The target is the 4Fe-4S ferredoxin from Chlorobaculum.

Target sequence: MNDKNQRRKRRLTVPRAEIAWYPVIDAELCNSCLSCYNYCPKDVFASAKAEEGLRRRPKMEVANPYRCIVLCSACEQECAAGAISFPSPEEFEQFVEYLD

Starting binder sequence: SLRRMKLRIEEIEARFLAEGRDSPEIMEELLEEMGRETERHVPDYPGIARRALGRIKIVRMAMDDEDEPDSAEARGKMLQKTMRFVMAQMAANQ

Structure prediction before any mutation:
């Protein structure tokens, strides 16, 4: 019997650029700790501090919003400052079709 | 122990480098093996294991998404960076 938790292949019902699913960073709350940058394997985030060696602490930016996986919000819980938010996932389930 | 976990993840990386770069099926097998190894350490190292499992889950989602244009090379890069991320969590606790 196959393990039900291993895999669920999926596709998008519209092109990725038409789906507004990505993190939003509240710059007033962000403390530039780099947790989101280091955690995300899709290179969604960028930081001038990590790249430029600046003395002050630049805020984290969503540099590549469309590399974010639709319905993925794992980085939200990794942001201790609570600066990251996502749209309601129920509004976006229509864009994902599972192929199992 | 954390050292045993690190050695196991290094073994998985060695298999990836030797044979996994050419096979999406082997990449997926190695990702699942990494997940199982990480789960074995939840009772003793719940913080480290939880973060590692969360990162592994993101990579699984990326591999299961057929509309993402990740090449086999890009998927391999994500898998290898995840192995390094998991090992780095263990090093930070020495």
């Amino acid at each position: 019997m196959n393990d039900k938790n291993q895999r669920r292949k999926r596709r998008l019902t519209v092109p990725r650029a038409e789906i507004a699913w990505y993190p939003v960073i509240d710059a007033e709350l962000c403390n530039s700790c780099l947790s989101c940058y280091n955690y995300c394997p899709k290179d969604v985030f960028a930081s001038a501090k990590a790249e430029e060696g600046l003395r002050r602490r630049p805020k984290m930016e969503v540099a590549n919003p469309y590399r974010c996986i639709v319905l993925c919000s794992a980085c939200e819980q990794e942001c201790a400052a609570g600066a990251i938010s996502f749209p309601s996932p129920e509004e976006f389930e229509q864009f994902v079709e599972y192929l199992d | 122990s954390l050292r045993r976990m690190k050695l196991r993840i290094e073994e998985i990386e060695a298999r990836f480098l030797a044979e996994g770069r050419d096979s999406p099926e082997i990449m997926e097998e190695l990702l699942e093996e990494m997940g199982r190894e990480t789960e074995r350490h939840v009772p003793d190292y719940p913080g480290i294991a939880r973060r590692a499992l969360g990162r592994i889950k993101i990579v699984r989602m990326a591999m299961d998404d057929e509309d993402e244009p990740d090449s086999a090379e890009a998927r391999g890069k994500m898998l290898q960076k995840t192995m390094r991320f998991v090992m780095a969590q263990m090093a930070a606790n020495q």

Every structure and outcome here is a computed prediction, and no binding has been measured.

The first mutant is R51K+R55M+R60Y, all in binder helix 3. Arg51 forms a salt bridge with target Glu78, Arg55 lies against target Tyr39 and Pro41 and hydrogen-bonds to the backbone of Asn38 and Tyr39, and Arg60 only grazes target Asn5 and Arg7. The mutant scores above the starting design and becomes the baseline. Lys51 keeps the salt bridge, Met55 stays on Tyr39 but gives up Pro41 and the side-chain hydrogen bonds, and Tyr60 rests against Arg7. An aromatic ring plausibly suits that arginine's flat charged group, although this comparison cannot divide the credit.

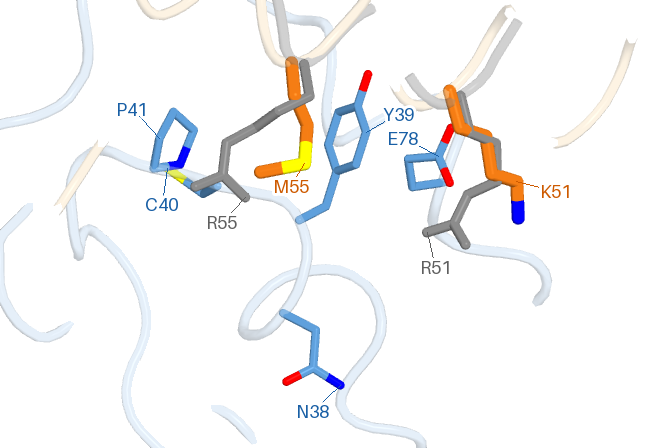
R55M and R51K beside target Tyr39, Pro41 and Glu78, with old side chains gray, new ones orange and target residues blue. Each close-up shows one of several predicted models, with close polar atoms joined by dashes; a bond that most other predictions lack is treated as absent in the text.

K57D reverses the charge of a helix 3 lysine that has no lasting contact with the target. By the score it is superior to the baseline, and it is carried forward. Asp57 finds no partner either, but binder Ile58 now reaches target Lys42, while binder Met61 and Asp64 gain contacts with target Arg10. Binder Glu28 lets go of target Arg7, and binder Val59 of target Pro41. The benefit appears indirect, perhaps because a more negative helix sits better against this basic surface.

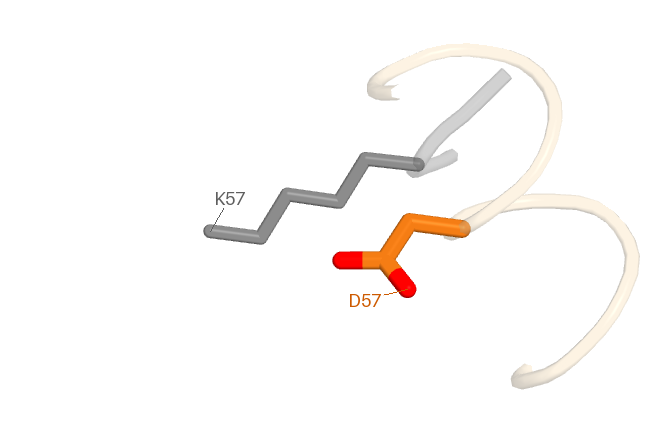
K57D, with no target residue near enough to draw.

R21K exchanges one positive residue for another in a binder loop away from the interface. It scores about level with the baseline, which stays in place. Lys21 is likewise out of contact, and the loop seems to accept either side chain.

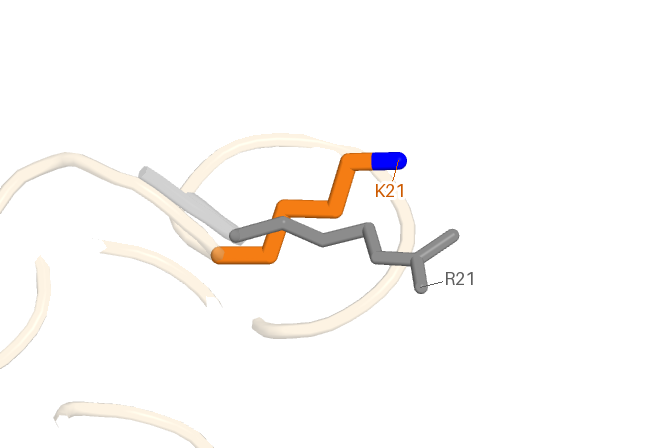
R21K, with the target out of view.

In binder helix 4, M83R puts a charge in place of a methionine that does not engage the target. The result is far below the baseline. Arg83 makes no contact, yet binder Ile58 and Ala62 leave target Lys42, and binder Met61 leaves target Arg10. The charge may disturb the packing of the binder's own helices.

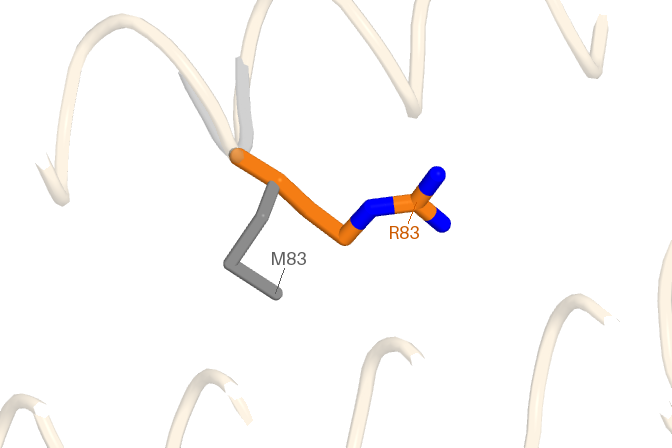
M83R, with no target residue nearby.

A62L enlarges a helix 3 alanine that sits against target Lys42. This mutant is far inferior by the score. Leu62 meets target Ile69 instead, the binder shifts, and its Lys51 and Met55 lose their backbone hydrogen bonds to target Tyr39. The baseline arrangement probably has room for only a small side chain here.

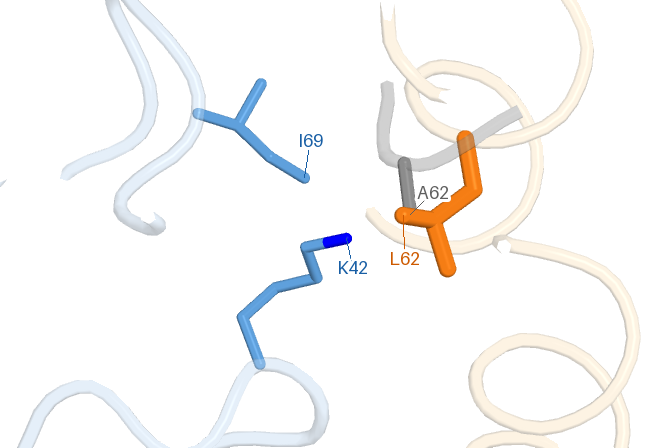
A62L near target Lys42 and Ile69, with the old binder overlaid on the new pose.

F85M replaces the helix 4 ring that leans on target Tyr39 with a flexible chain. It scores far below the baseline. Met85 fails to hold that contact, and the binder moves, loosening its hold on target Lys42 and Arg10. The pairing of aromatic rings likely helps set its orientation.

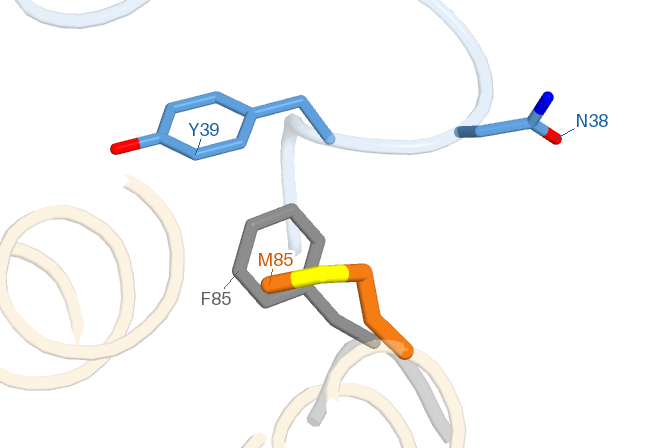
F85M beside target Asn38 and Tyr39.

E28D shortens a helix 2 glutamate that, in the baseline, no longer pairs with target Arg7. The score puts this mutant far below the baseline. Asp28 is also unpaired, while helix 3 loses packing against target Lys42 and Arg10. Aspartate's weaker preference for helices could matter at this site, but the contacts offer no direct explanation.

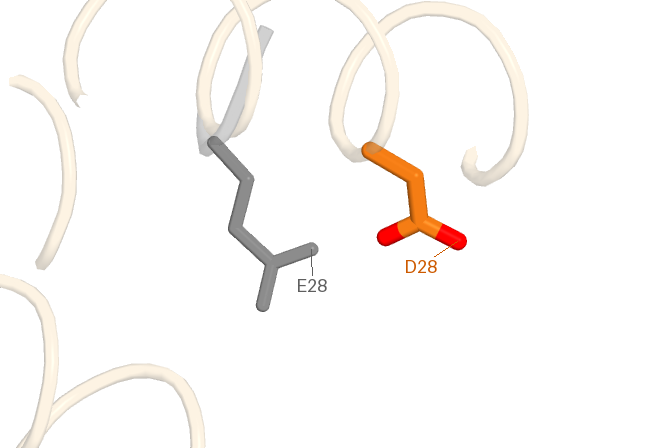
E28D, with the old binder overlaid on the new pose and no target residue in range.

R8K+E25D+G47E alters binder helices 1, 2 and 3 at positions without a stable target partner. By the score, the combination is far inferior. The new residues stay out of contact, but target Glu78 trades its salt bridge with binder Lys51 for one with binder Arg50, and packing on target Lys42 and Arg10 is reduced. Helix 3 may be reseated, though no single mutation can be blamed.

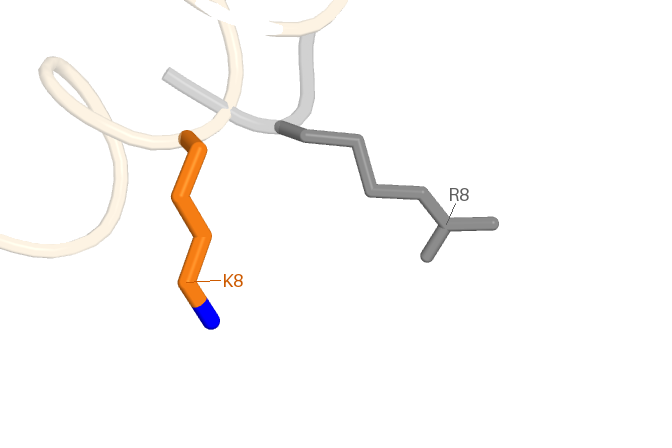
R8K, with the old binder superimposed on the new pose and no target residue nearby.

M55I introduces a branched side chain where binder Met55 lies on target Tyr39 and makes a backbone hydrogen bond to it. The mutant scores far below the baseline. Ile55 keeps both interactions and adds target Pro41, but the binder shifts and its Lys51 loses the backbone bond to Tyr39. Branching close to the backbone may crowd a site that methionine can bend to fit.

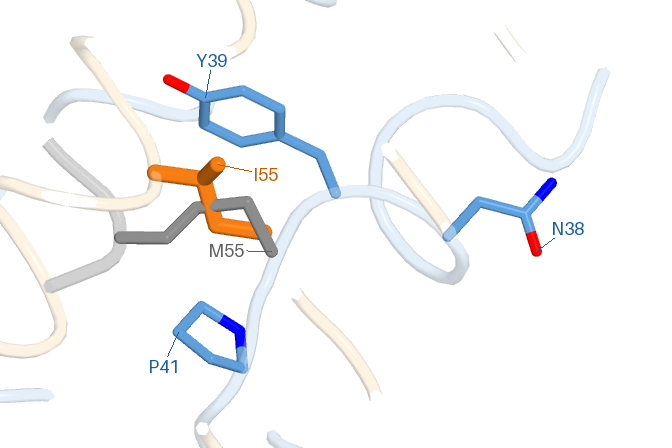
M55I with target Asn38, Tyr39 and Pro41.

D22K+Y45E+E68I changes two acidic loop residues and a helix 3 tyrosine, none in sustained contact with the target. Together they are far inferior to the baseline by the score. Ile68 reaches target Ile69, while binder Ile58 leaves target Lys42 and binder Met61 and Asp64 lose interactions with target Arg10. The added hydrophobic contact apparently cannot offset the combined cost.

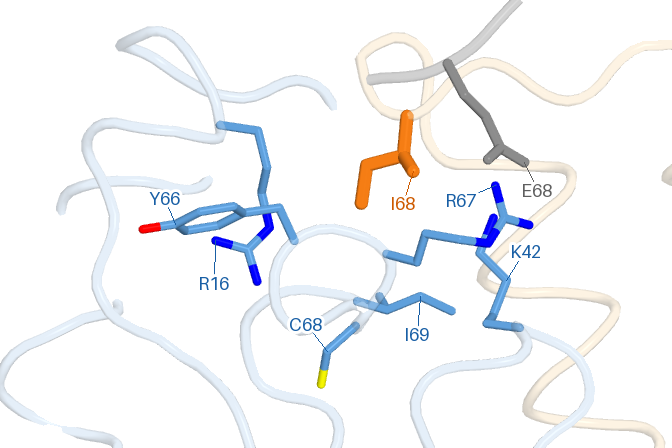
E68I near target Lys42, Arg67 and Ile69, with the old binder overlaid on the new pose.

E66G+E68I+S71A removes polar side chains from the binder loop after helix 3, where none of them holds on to the target. This mutant scores far below the baseline. No contact is gained or lost, so the interface does not explain the drop. Reduced negative charge or altered loop flexibility might be responsible.

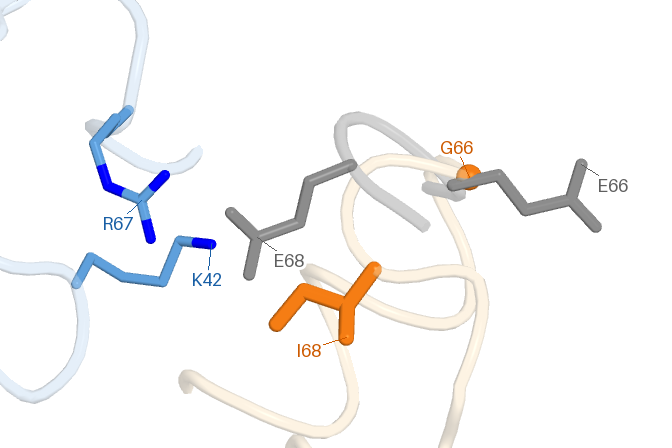
E68I and E66G near target Lys42 and Arg67.

E11A+E33Q+E66G neutralizes glutamates in binder helix 1, helix 2 and the same loop, all without target partners. It is far inferior by the score. The replacements make no contacts, and binder Ile58 comes away from target Lys42. Weaker long-range attraction to the target's basic residues is one possible cause.

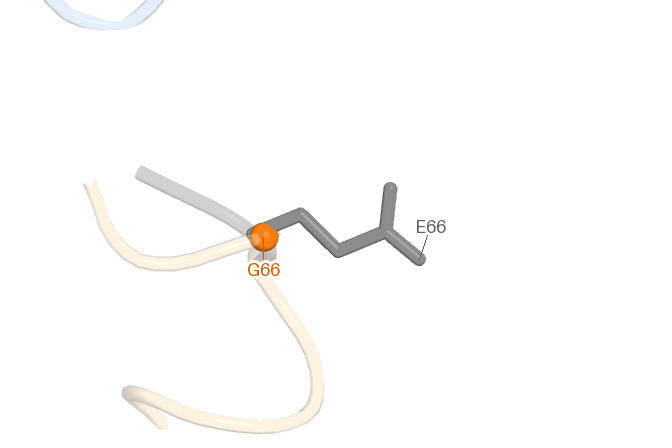
E66G, with no target residue close enough to show.

Y60D puts an acid in place of the helix 3 tyrosine that rests on target Arg7. The mutant scores below the baseline. Asp60 still touches Arg7 and gains a salt bridge to target Lys4, but binder Lys51, Ile58 and Met61 lose contacts with target Tyr39, Lys42 and Arg10, respectively. The new pairing may draw the helix away from a position that tyrosine supports.

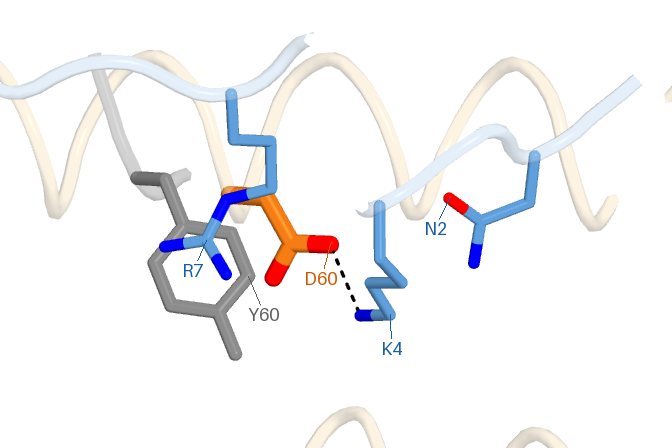
Y60D beside target Asn2, Lys4 and Arg7.

M55R restores the starting residue where binder Met55 meets target Tyr39. By the score, the reversion is inferior. Arg55 adds a hydrogen bond to the Tyr39 backbone and touches target Pro41, while binder Ile58, Met78 and Lys81 lose contacts with target Lys42, Pro41 and Tyr37, respectively. This isolates a benefit of methionine in the present baseline. Arginine and isoleucine both reach Pro41, suggesting that bulk in that direction displaces more useful contacts.

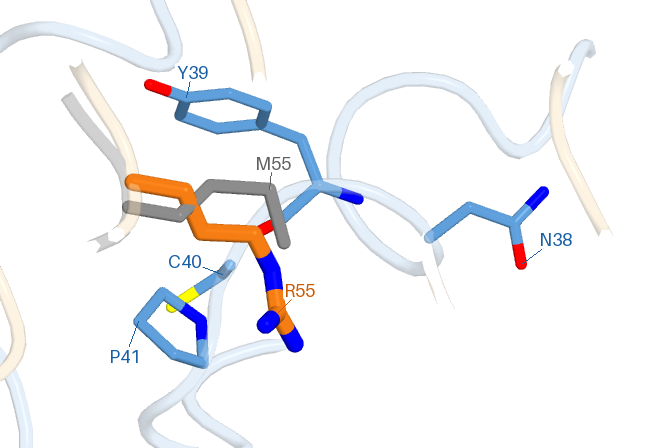
M55R with target Asn38, Tyr39, Cys40 and Pro41.

D67R reverses a charge in the binder loop after helix 3, at an aspartate with no persistent target contact in the baseline. It scores far below that design. Binder Arg67 hydrogen-bonds to the backbone of target Leu12, and target Lys42 pairs with binder Asp70 while losing binder Ile58. A positive charge is probably unwelcome so near the target's arginine-rich segment.

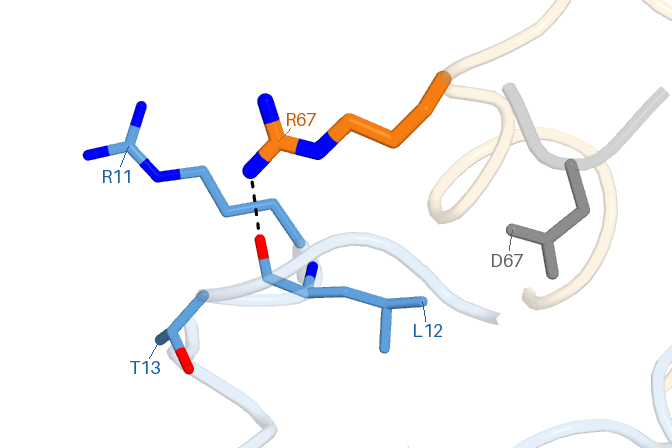
D67R near target Arg11, Leu12 and Thr13, with the old binder overlaid on the new pose.

R8K+E25D+H41N combines mutations in binder helices 1 and 2 with one in a loop, all at residues off the interface. The mutant is far inferior by the score. None of the replacements engages the target, yet the binder moves and loses packing on target Lys42 and Arg10. R8K and E25D also appeared in an earlier low-scoring mutant, which makes them suspects without isolating either.

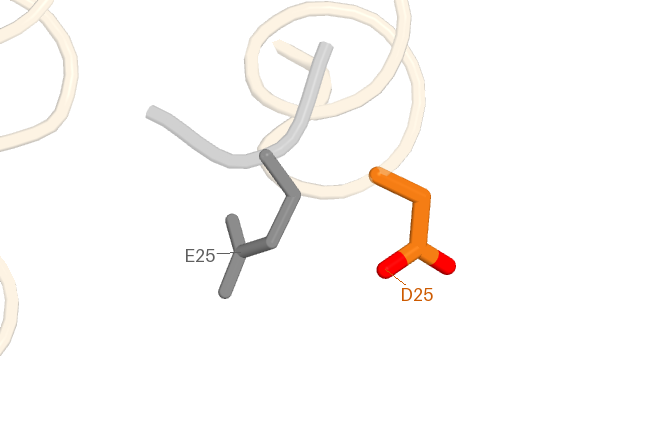
E25D, with the old binder superimposed on the new pose and the target out of view.

E66G+P69E+M83R changes two binder loop residues and a helix 4 methionine, none of which keeps a target contact. The combination scores far below the baseline. Glu69 forms a salt bridge with target Arg67, but binder Ile58 loses target Lys42. M83R alone causes a large drop and could account for this one, leaving the loop mutations' share unknown.

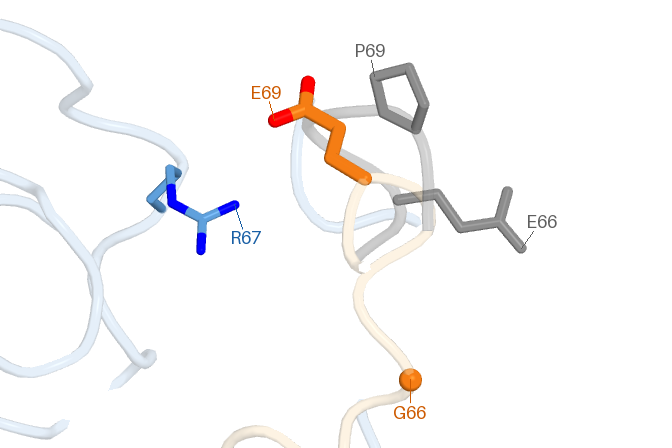
P69E and E66G near target Arg67, with the old binder overlaid on the new pose.

K81L replaces a helix 4 lysine that hydrogen-bonds to the backbone of target Tyr37 and Cys40, lies along Asn38 and Cys40, and forms a salt bridge with Asp43. It is far inferior to the baseline by the score. Leu81 touches only target Pro41, and binder Asp64 loses its hold on target Arg10. The likely cause is the missing amino group, since leucine can neither donate side-chain hydrogen bonds nor pair with an acid.

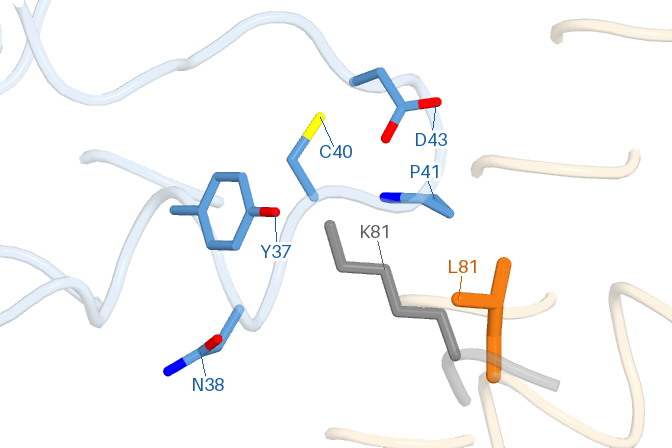
K81L among target Tyr37, Asn38, Cys40, Pro41 and Asp43.

The best design overall carries R51K+R55M+K57D+R60Y. It scores far above the starting design, and its interface is predicted with confidence.

Final binder sequence: SLRRMKLRIEEIEARFLAEGRDSPEIMEELLEEMGRETERHVPDYPGIARKALGMIDIVYMAMDDEDEPDSAEARGKMLQKTMRFVMAQMAANQ

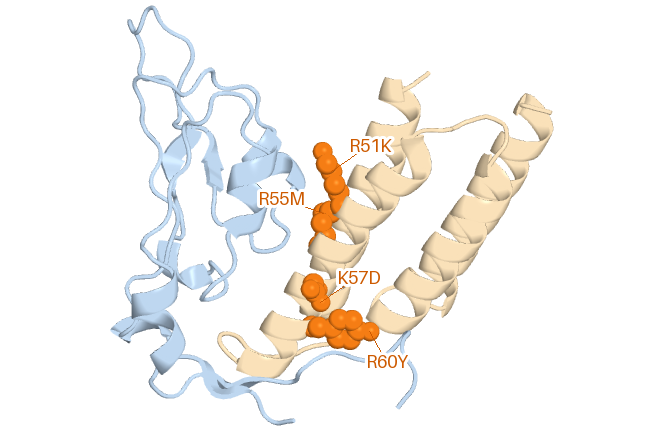
The final complex, with the target pale blue, the binder pale orange and side chains that differ from the start as orange spheres.

The predictions favor a binder whose helices 3 and 4 cover the target's Tyr37 to Asp43 stretch. Target Tyr39 is best served by unbranched methionine at binder position 55 and an aromatic ring at 85. Binder Ile58, Met78 and a small Ala62 cover target Pro41 and Lys42, and most inferior mutants lose the contact between Ile58 and Lys42. Positive side chains belong at binder position 51, facing target Glu78, and at 81, where lysine serves both target Asp43 and the nearby backbone.

Along the target's basic Arg7 to Arg10 segment, the models favor tyrosine over aspartate at binder position 60, with binder Met61 providing packing and Asp64 and Asp65 the salt bridges. They also prefer aspartate to lysine at binder position 57, although neither touches the target. They disfavor bulk at 62, isoleucine or arginine at 55, arginine at 67 or 83, and combinations that strip acids from the loop after helix 3. A new contact often comes at the expense of existing ones, and even a conservative mutation outside the interface can sharply worsen the prediction.